# A minibinder against an aromatic loop of a NUDIX protein

A phenylalanine in a surface loop, with a second phenylalanine right beside it, marks this site on a NUDIX domain-containing protein from Bullifex. A minibinder of 70 residues lays its first and third helices against it. All structures here are computed, and every verdict on binding is a prediction drawn from a modeled interface, not a measurement.

Target sequence: MKALYKYITEGYSGAGIIITYKDEVLFQLRKHPLSWAFIGGGYDKAKDNSFLDTAIRELYEESGIKINKEEIDKNPIHSLGFGKYKWILFHISLTNRPTINGDKEYSDEYIKYKWVKINNYRQELNNREKKHYPLYFFVSYQMKELKRRITFS

Starting binder: MEKVMDVLMGSDKISASELLKKVTKLIRKEKKKGSDFTQVVILIESLQDQKPEDKERQKALKKLLKEVNS

The loop phenylalanine is the target's F137, and its neighbor is F138. The binder's M9, I42, L43 and L47 gather around this pair, while its S46 and Q50 hydrogen-bond to the loop backbone. Binder D49 forms a salt bridge with target R122, and binder Q39 hydrogen-bonds to H78 on a target strand. Each candidate is made from the best design so far and compared with it.

## The aromatic patch and the start of helix 1

The first candidate combines M5F, M9F and I42Y. Binder M5 rests on target F82, M9 on target F137 and F138, and I42 on target F138 and Y141. The set is predicted to be advantageous and is carried forward. F5 now spans the target's L80, F82 and Y85, F9 adds the target's I8 and Y85, and Y42 keeps the isoleucine's partners. Binder D6 also gains a salt bridge to target K84 and a hydrogen bond to target Y85. Broad rings probably cover this aromatic surface more fully, though no single mutation can take the credit.

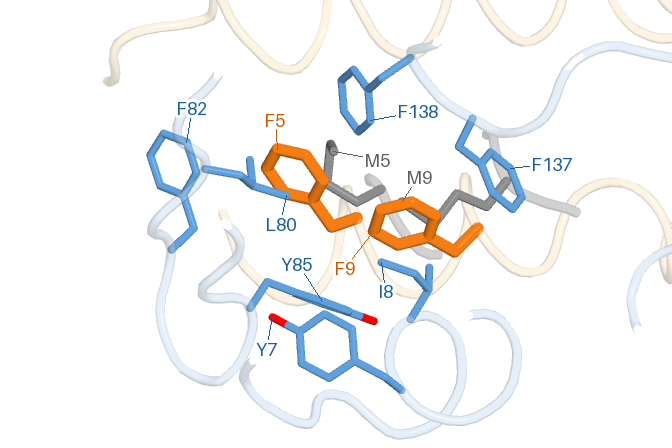
M5F and M9F near target L80, F82, Y85, F137 and F138, with old side chains in gray, new ones in orange and target residues in blue. Only one of the repeated predictions is pictured each time, with dashes for its possible hydrogen bonds; the text counts only contacts that most of the models share.

E2K reverses the charge of a glutamate that lies against target K84 and Y85. It is predicted to be damaging, so the glutamate stays. The lysine goes instead to target T9 and hydrogen-bonds to its backbone. Binder F9 picks up target Y5, but F5 leaves target Y85 and D6 loses its new polar links, apparently a poor exchange.

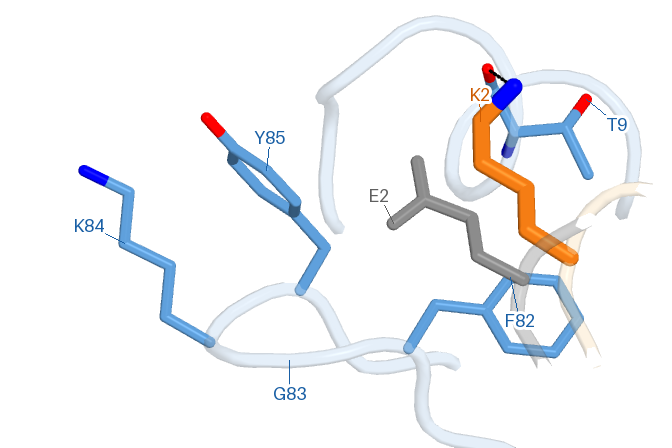
E2K with target T9, K84 and Y85.

## Where the helices meet the loop

L43D puts an aspartate in place of the leucine lying across target F137 and F138. The prediction is that this is severely damaging, and the binder no longer has a reliable placement. A short, charged side chain would probably give up its water against these rings and find no partner in return.

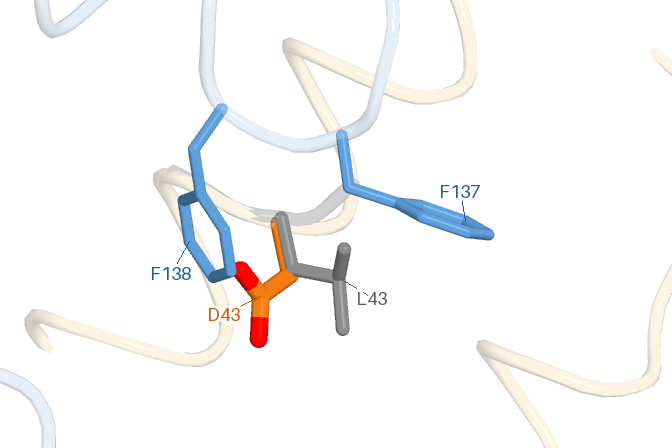
L43D overlaid on the earlier design's pose, beside target F137 and F138.

Binder S46 hydrogen-bonds to the backbone of target F138, and the next candidate is S46V. This too is predicted to be very damaging, with no trustworthy model of the complex. Valine has no hydroxyl to offer, and its branched side chain may be too bulky so close to the loop.

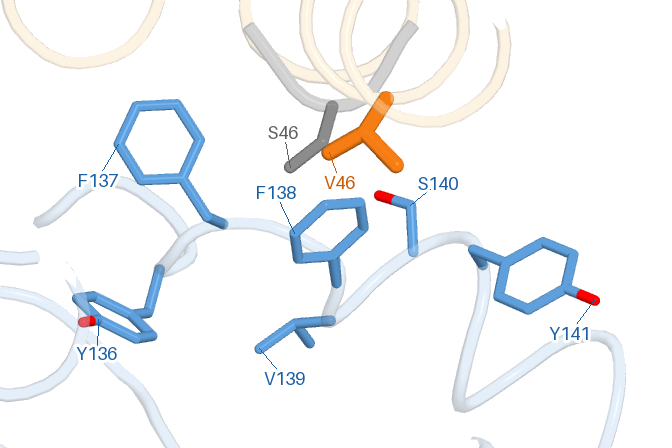
S46V beside the target segment from Y136 to Y141.

F5L, L8I and Q50R arrive together. Binder F5 covers target L80, F82 and Y85, and L8 only grazes target F137. Q50 leans on the target's P134 and F137 while hydrogen-bonding to its backbone at L135. The combination is predicted to be strongly damaging and leaves the binding geometry uncertain. Losing the ring or disturbing the glutamine's fit could each be responsible, but the effects cannot be separated.

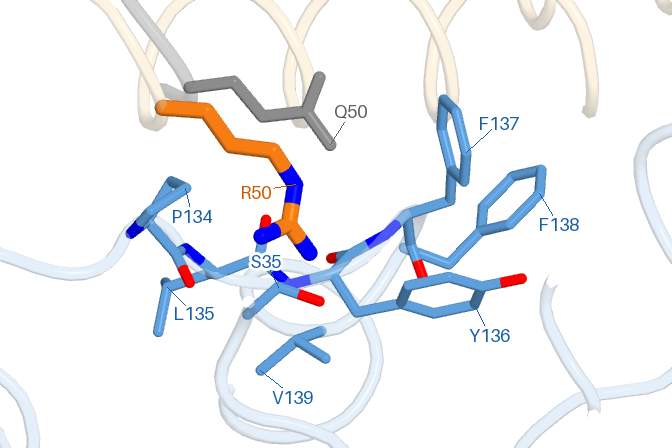
Q50R overlaid on the earlier design's pose, near target P134, L135 and F137.

L47E brings a charge to a position whose leucine touches target F137. The mutation is predicted to be damaging. The glutamate still reaches the ring, and the binder even adds contacts with target Y5, F138 and S140. A carboxylate is presumably a poorer neighbor for phenylalanine than leucine is, whatever is gained nearby.

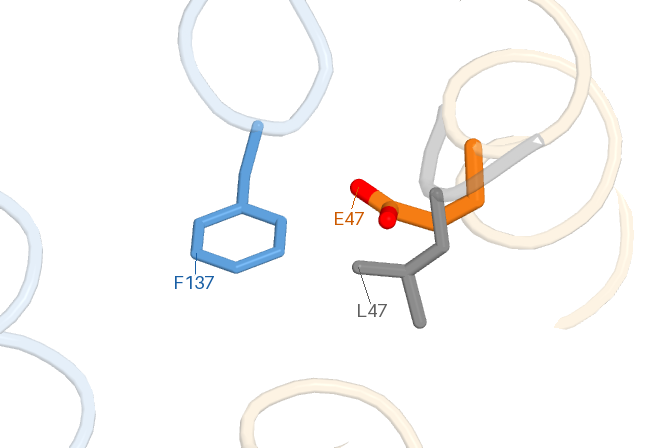
L47E next to target F137.

## The strand and the salt bridge

F5Y adds a hydroxyl to the binder ring that sits on target L80, F82 and Y85. Small as the change is, it is predicted to be damaging. The tyrosine loses target L80, while binder E2 parts from target Y85 and binder Q39 from target F82. Making room for the hydroxyl may push the ring off its nonpolar seat.

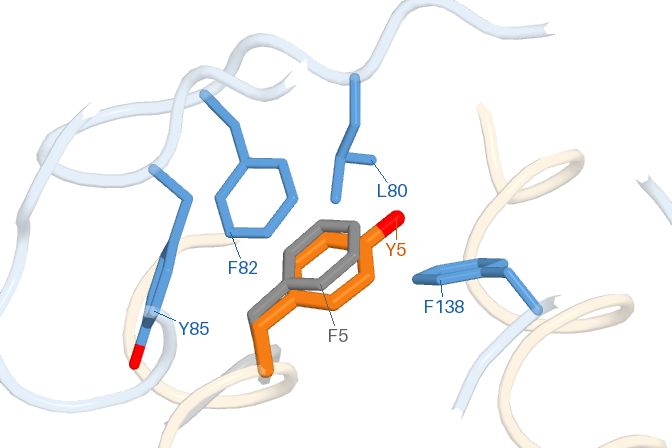
F5Y among target L80, F82, Y85 and F138.

Binder D49 pairs with target R122 and by now hydrogen-bonds to target S140. D49E lengthens it by one methylene. This is predicted to be advantageous, and the candidate becomes the best design so far. The glutamate keeps the same partners, and binder S46 now also touches target F137. The extra reach may let the salt bridge form while the helix sits more comfortably on the loop.

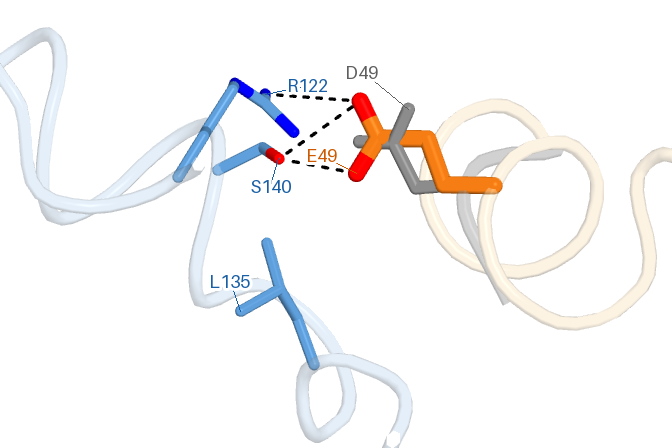
D49E with target R122, L135 and S140.

## Along helix 1

E2K returns, now with V7I. Binder E2 still lies against target K84 and Y85, whereas V7 makes no lasting contact with the target. The pair is predicted to be damaging and is dropped. I7 finds no steady partner either, and K2 again moves to target T9 as F5 and D6 lose their links to the target's K84 and Y85 region. It looks like the same exchange as before.

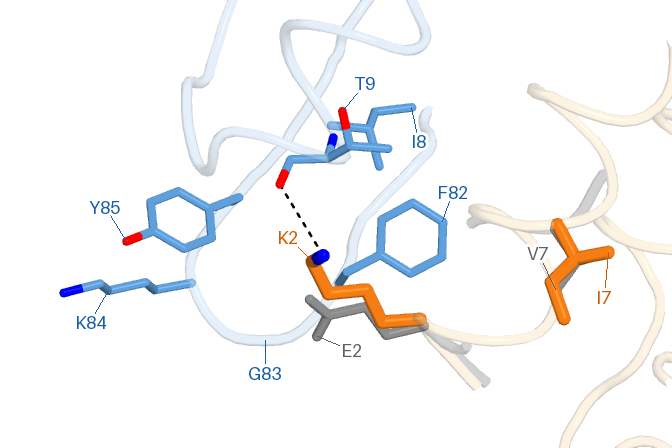
E2K and V7I with target I8, T9, K84 and Y85.

Another candidate joins E2K to G10N, changing that same glutamate and a glycine with no consistent target partner. Here the mutations are predicted to be advantageous, and both are kept. K2 makes the same switch with the same losses, but N10 hydrogen-bonds to target K6, binder D6 hydrogen-bonds to target T9, and binder F9 touches target K6. The asparagine is the likely difference, perhaps by helping helix 1 settle against the target's N-terminal helix. G10N is never tried alone, so whether the lysine helps remains open.

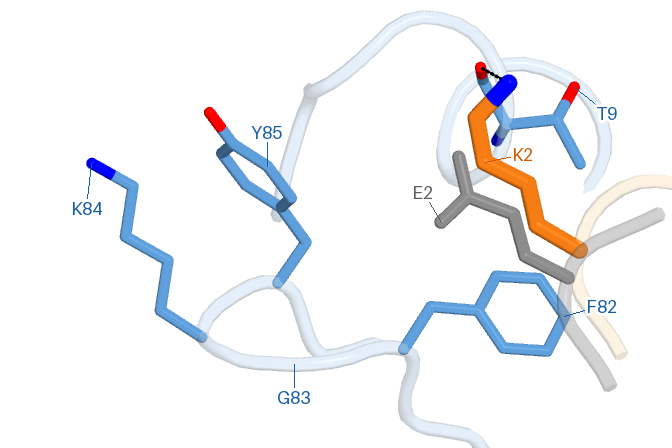
E2K in the candidate that also carries G10N, with target T9, K84 and Y85.

## Around the paired phenylalanines

Y42R replaces the binder tyrosine that lies on target F138 and Y141. It is predicted to be highly damaging. The arginine keeps those neighbors and adds a hydrogen bond to Y141, so the contacts alone do not explain the result. The cost of partly burying a charge is one possibility.

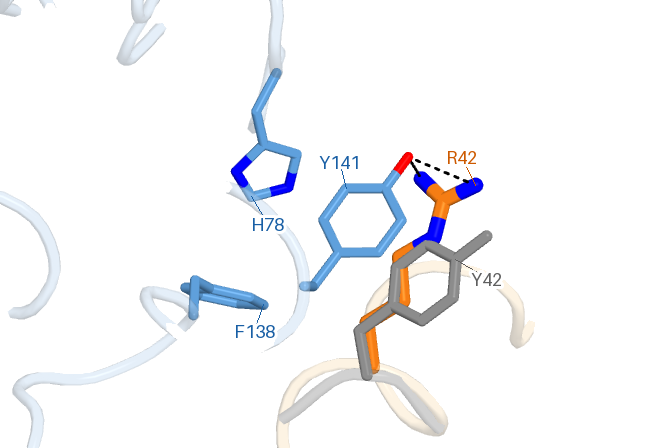
Y42R with target H78, F138 and Y141.

D6M and L47F alter the aspartate hydrogen-bonded to target T9 and the leucine on target F137. Together they are predicted to be severely damaging. Each new side chain touches the old partner, but methionine cannot keep the hydrogen bond. Binder K2 also leaves T9, F9 trades target K6 for I8, and N10 bonds to target Y5. A loosened polar network or crowding at F137 could be to blame.

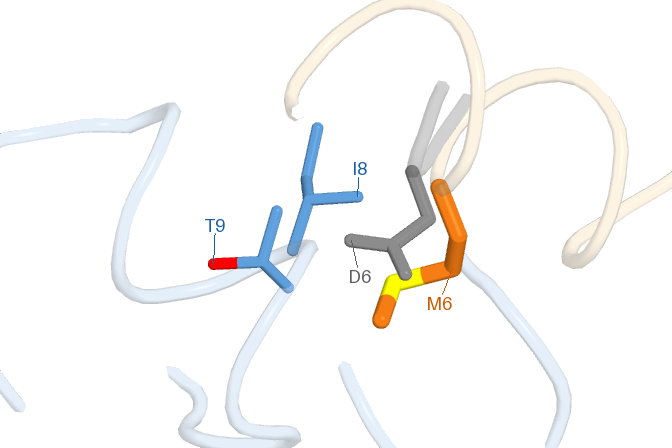
D6M beside target I8 and T9.

L43M keeps the side chain on target F137 and F138 nonpolar but removes its branch. The predicted effect is again very damaging. Methionine still reaches the rings, yet binder F9 loses target K6 and F138, and D6 loses its hydrogen bond to target T9. Leucine's shape seems to matter for seating helix 1 as well as its own helix.

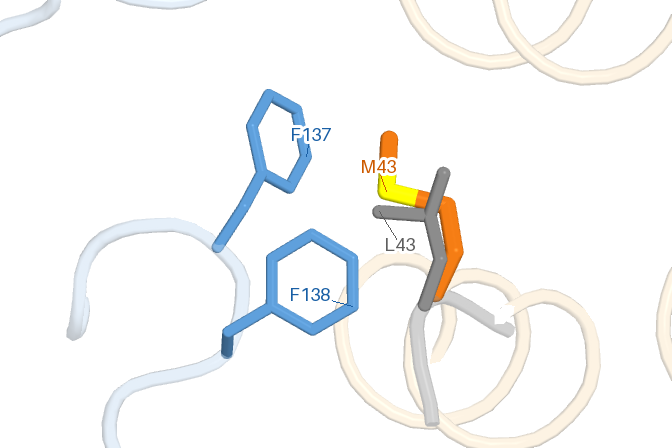
L43M against target F137 and F138.

L47I moves the branch of the binder leucine on target F137 closer to the backbone. This mutation is predicted to be advantageous and joins the best design so far. Isoleucine touches the same ring and no other contact changes, so the contacts offer no explanation. It may simply fit the ring more snugly.

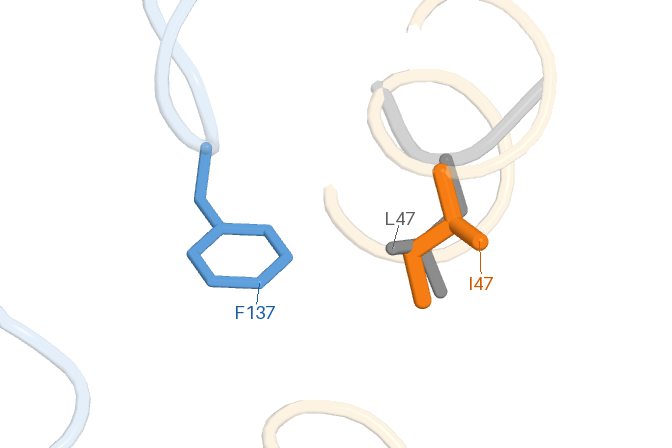
L47I next to target F137.

F9L, N10D and E49H come as a set. Binder F9 touches target K6, T9, F137 and F138, N10 now only brushes target K6, and E49 engages target R122 and S140. The candidate is predicted to be heavily damaging, and no dependable arrangement emerges. A smaller side chain at position 9 and the loss of the charge facing R122 are both plausible causes, but neither is isolated.

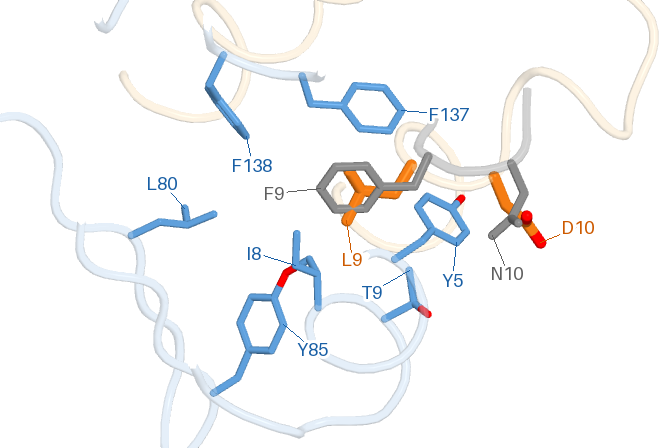
F9L and N10D overlaid on the earlier design's pose, near target Y5, T9, F137 and F138.

Q50H changes the glutamine that rests on target P134 and F137 and bonds to the backbone of target L135. It is predicted to be strongly damaging. Histidine preserves the hydrogen bond but loses the packing. Meanwhile binder D6 loses its bond to target T9, and F9 shifts from target K6 to Y5. Glutamine's flexible stem probably matters along with its polar tip.

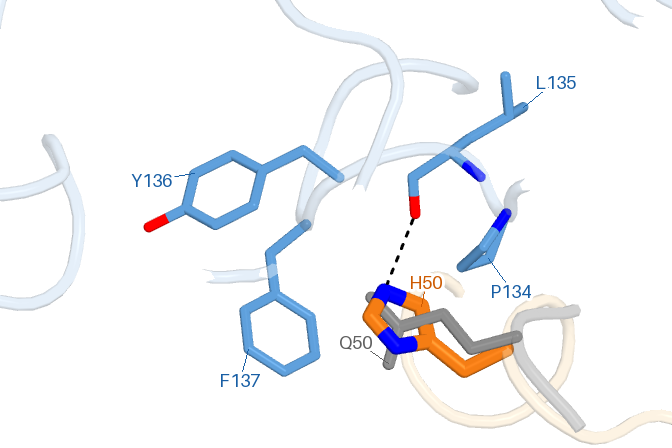
Q50H with target P134, L135, Y136 and F137.

L43Q places a neutral amide where the binder leucine meets target F137 and F138. This is predicted to be severely damaging, and the binder cannot be placed with confidence. Taken with aspartate and methionine, it suggests that the position needs both leucine's nonpolar character and its shape.

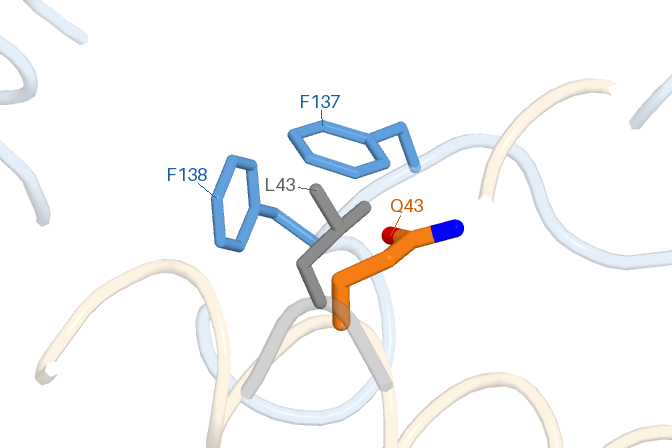
L43Q overlaid on the earlier design's pose, beside target F137 and F138.

## The interface as a whole

The best design overall is the L47I candidate, which also carries E2K, M5F, M9F, G10N, I42Y and D49E. It is predicted to bind far better than the starting design, and its interface is modeled with confidence.

Final binder: MKKVFDVLFNSDKISASELLKKVTKLIRKEKKKGSDFTQVVYLIESIQEQKPEDKERQKALKKLLKEVNS

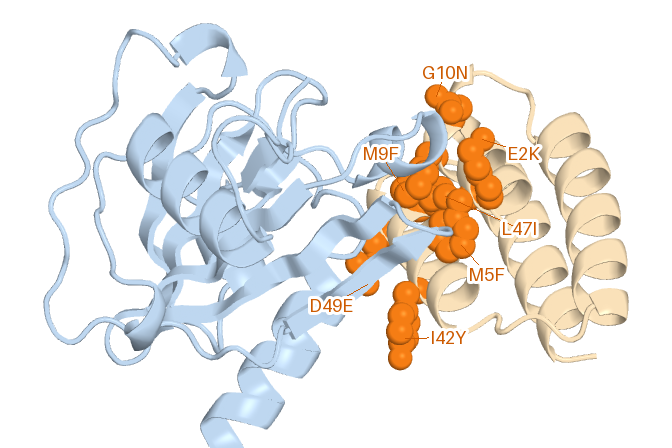
The final complex, with the target in pale blue, the binder in pale orange and side chains that differ from the start as orange spheres.

The predictions favor a binder that surrounds the target's F137 and F138 with closely fitting hydrophobic side chains: leucine at 43, isoleucine at 47, and the rings of F9 and Y42. Those rings are introduced together with F5, which covers target L80 and F82 and fares better than tyrosine there.

Around that core, the favored polar residues are S46 and Q50 for the target's loop backbone and a glutamate at 49 for its R122 and S140. Binder Q39 keeps its bond to target H78 but is never varied. On helix 1, K2 and D6 engage target T9, an arrangement seen here only alongside N10.

The predictions argue against charges at binder positions 42, 43 and 47, against valine at 46, and against histidine at 50. They also discourage treating similar side chains as interchangeable, since methionine at 43 touches the same target rings as leucine and is still predicted to be very damaging.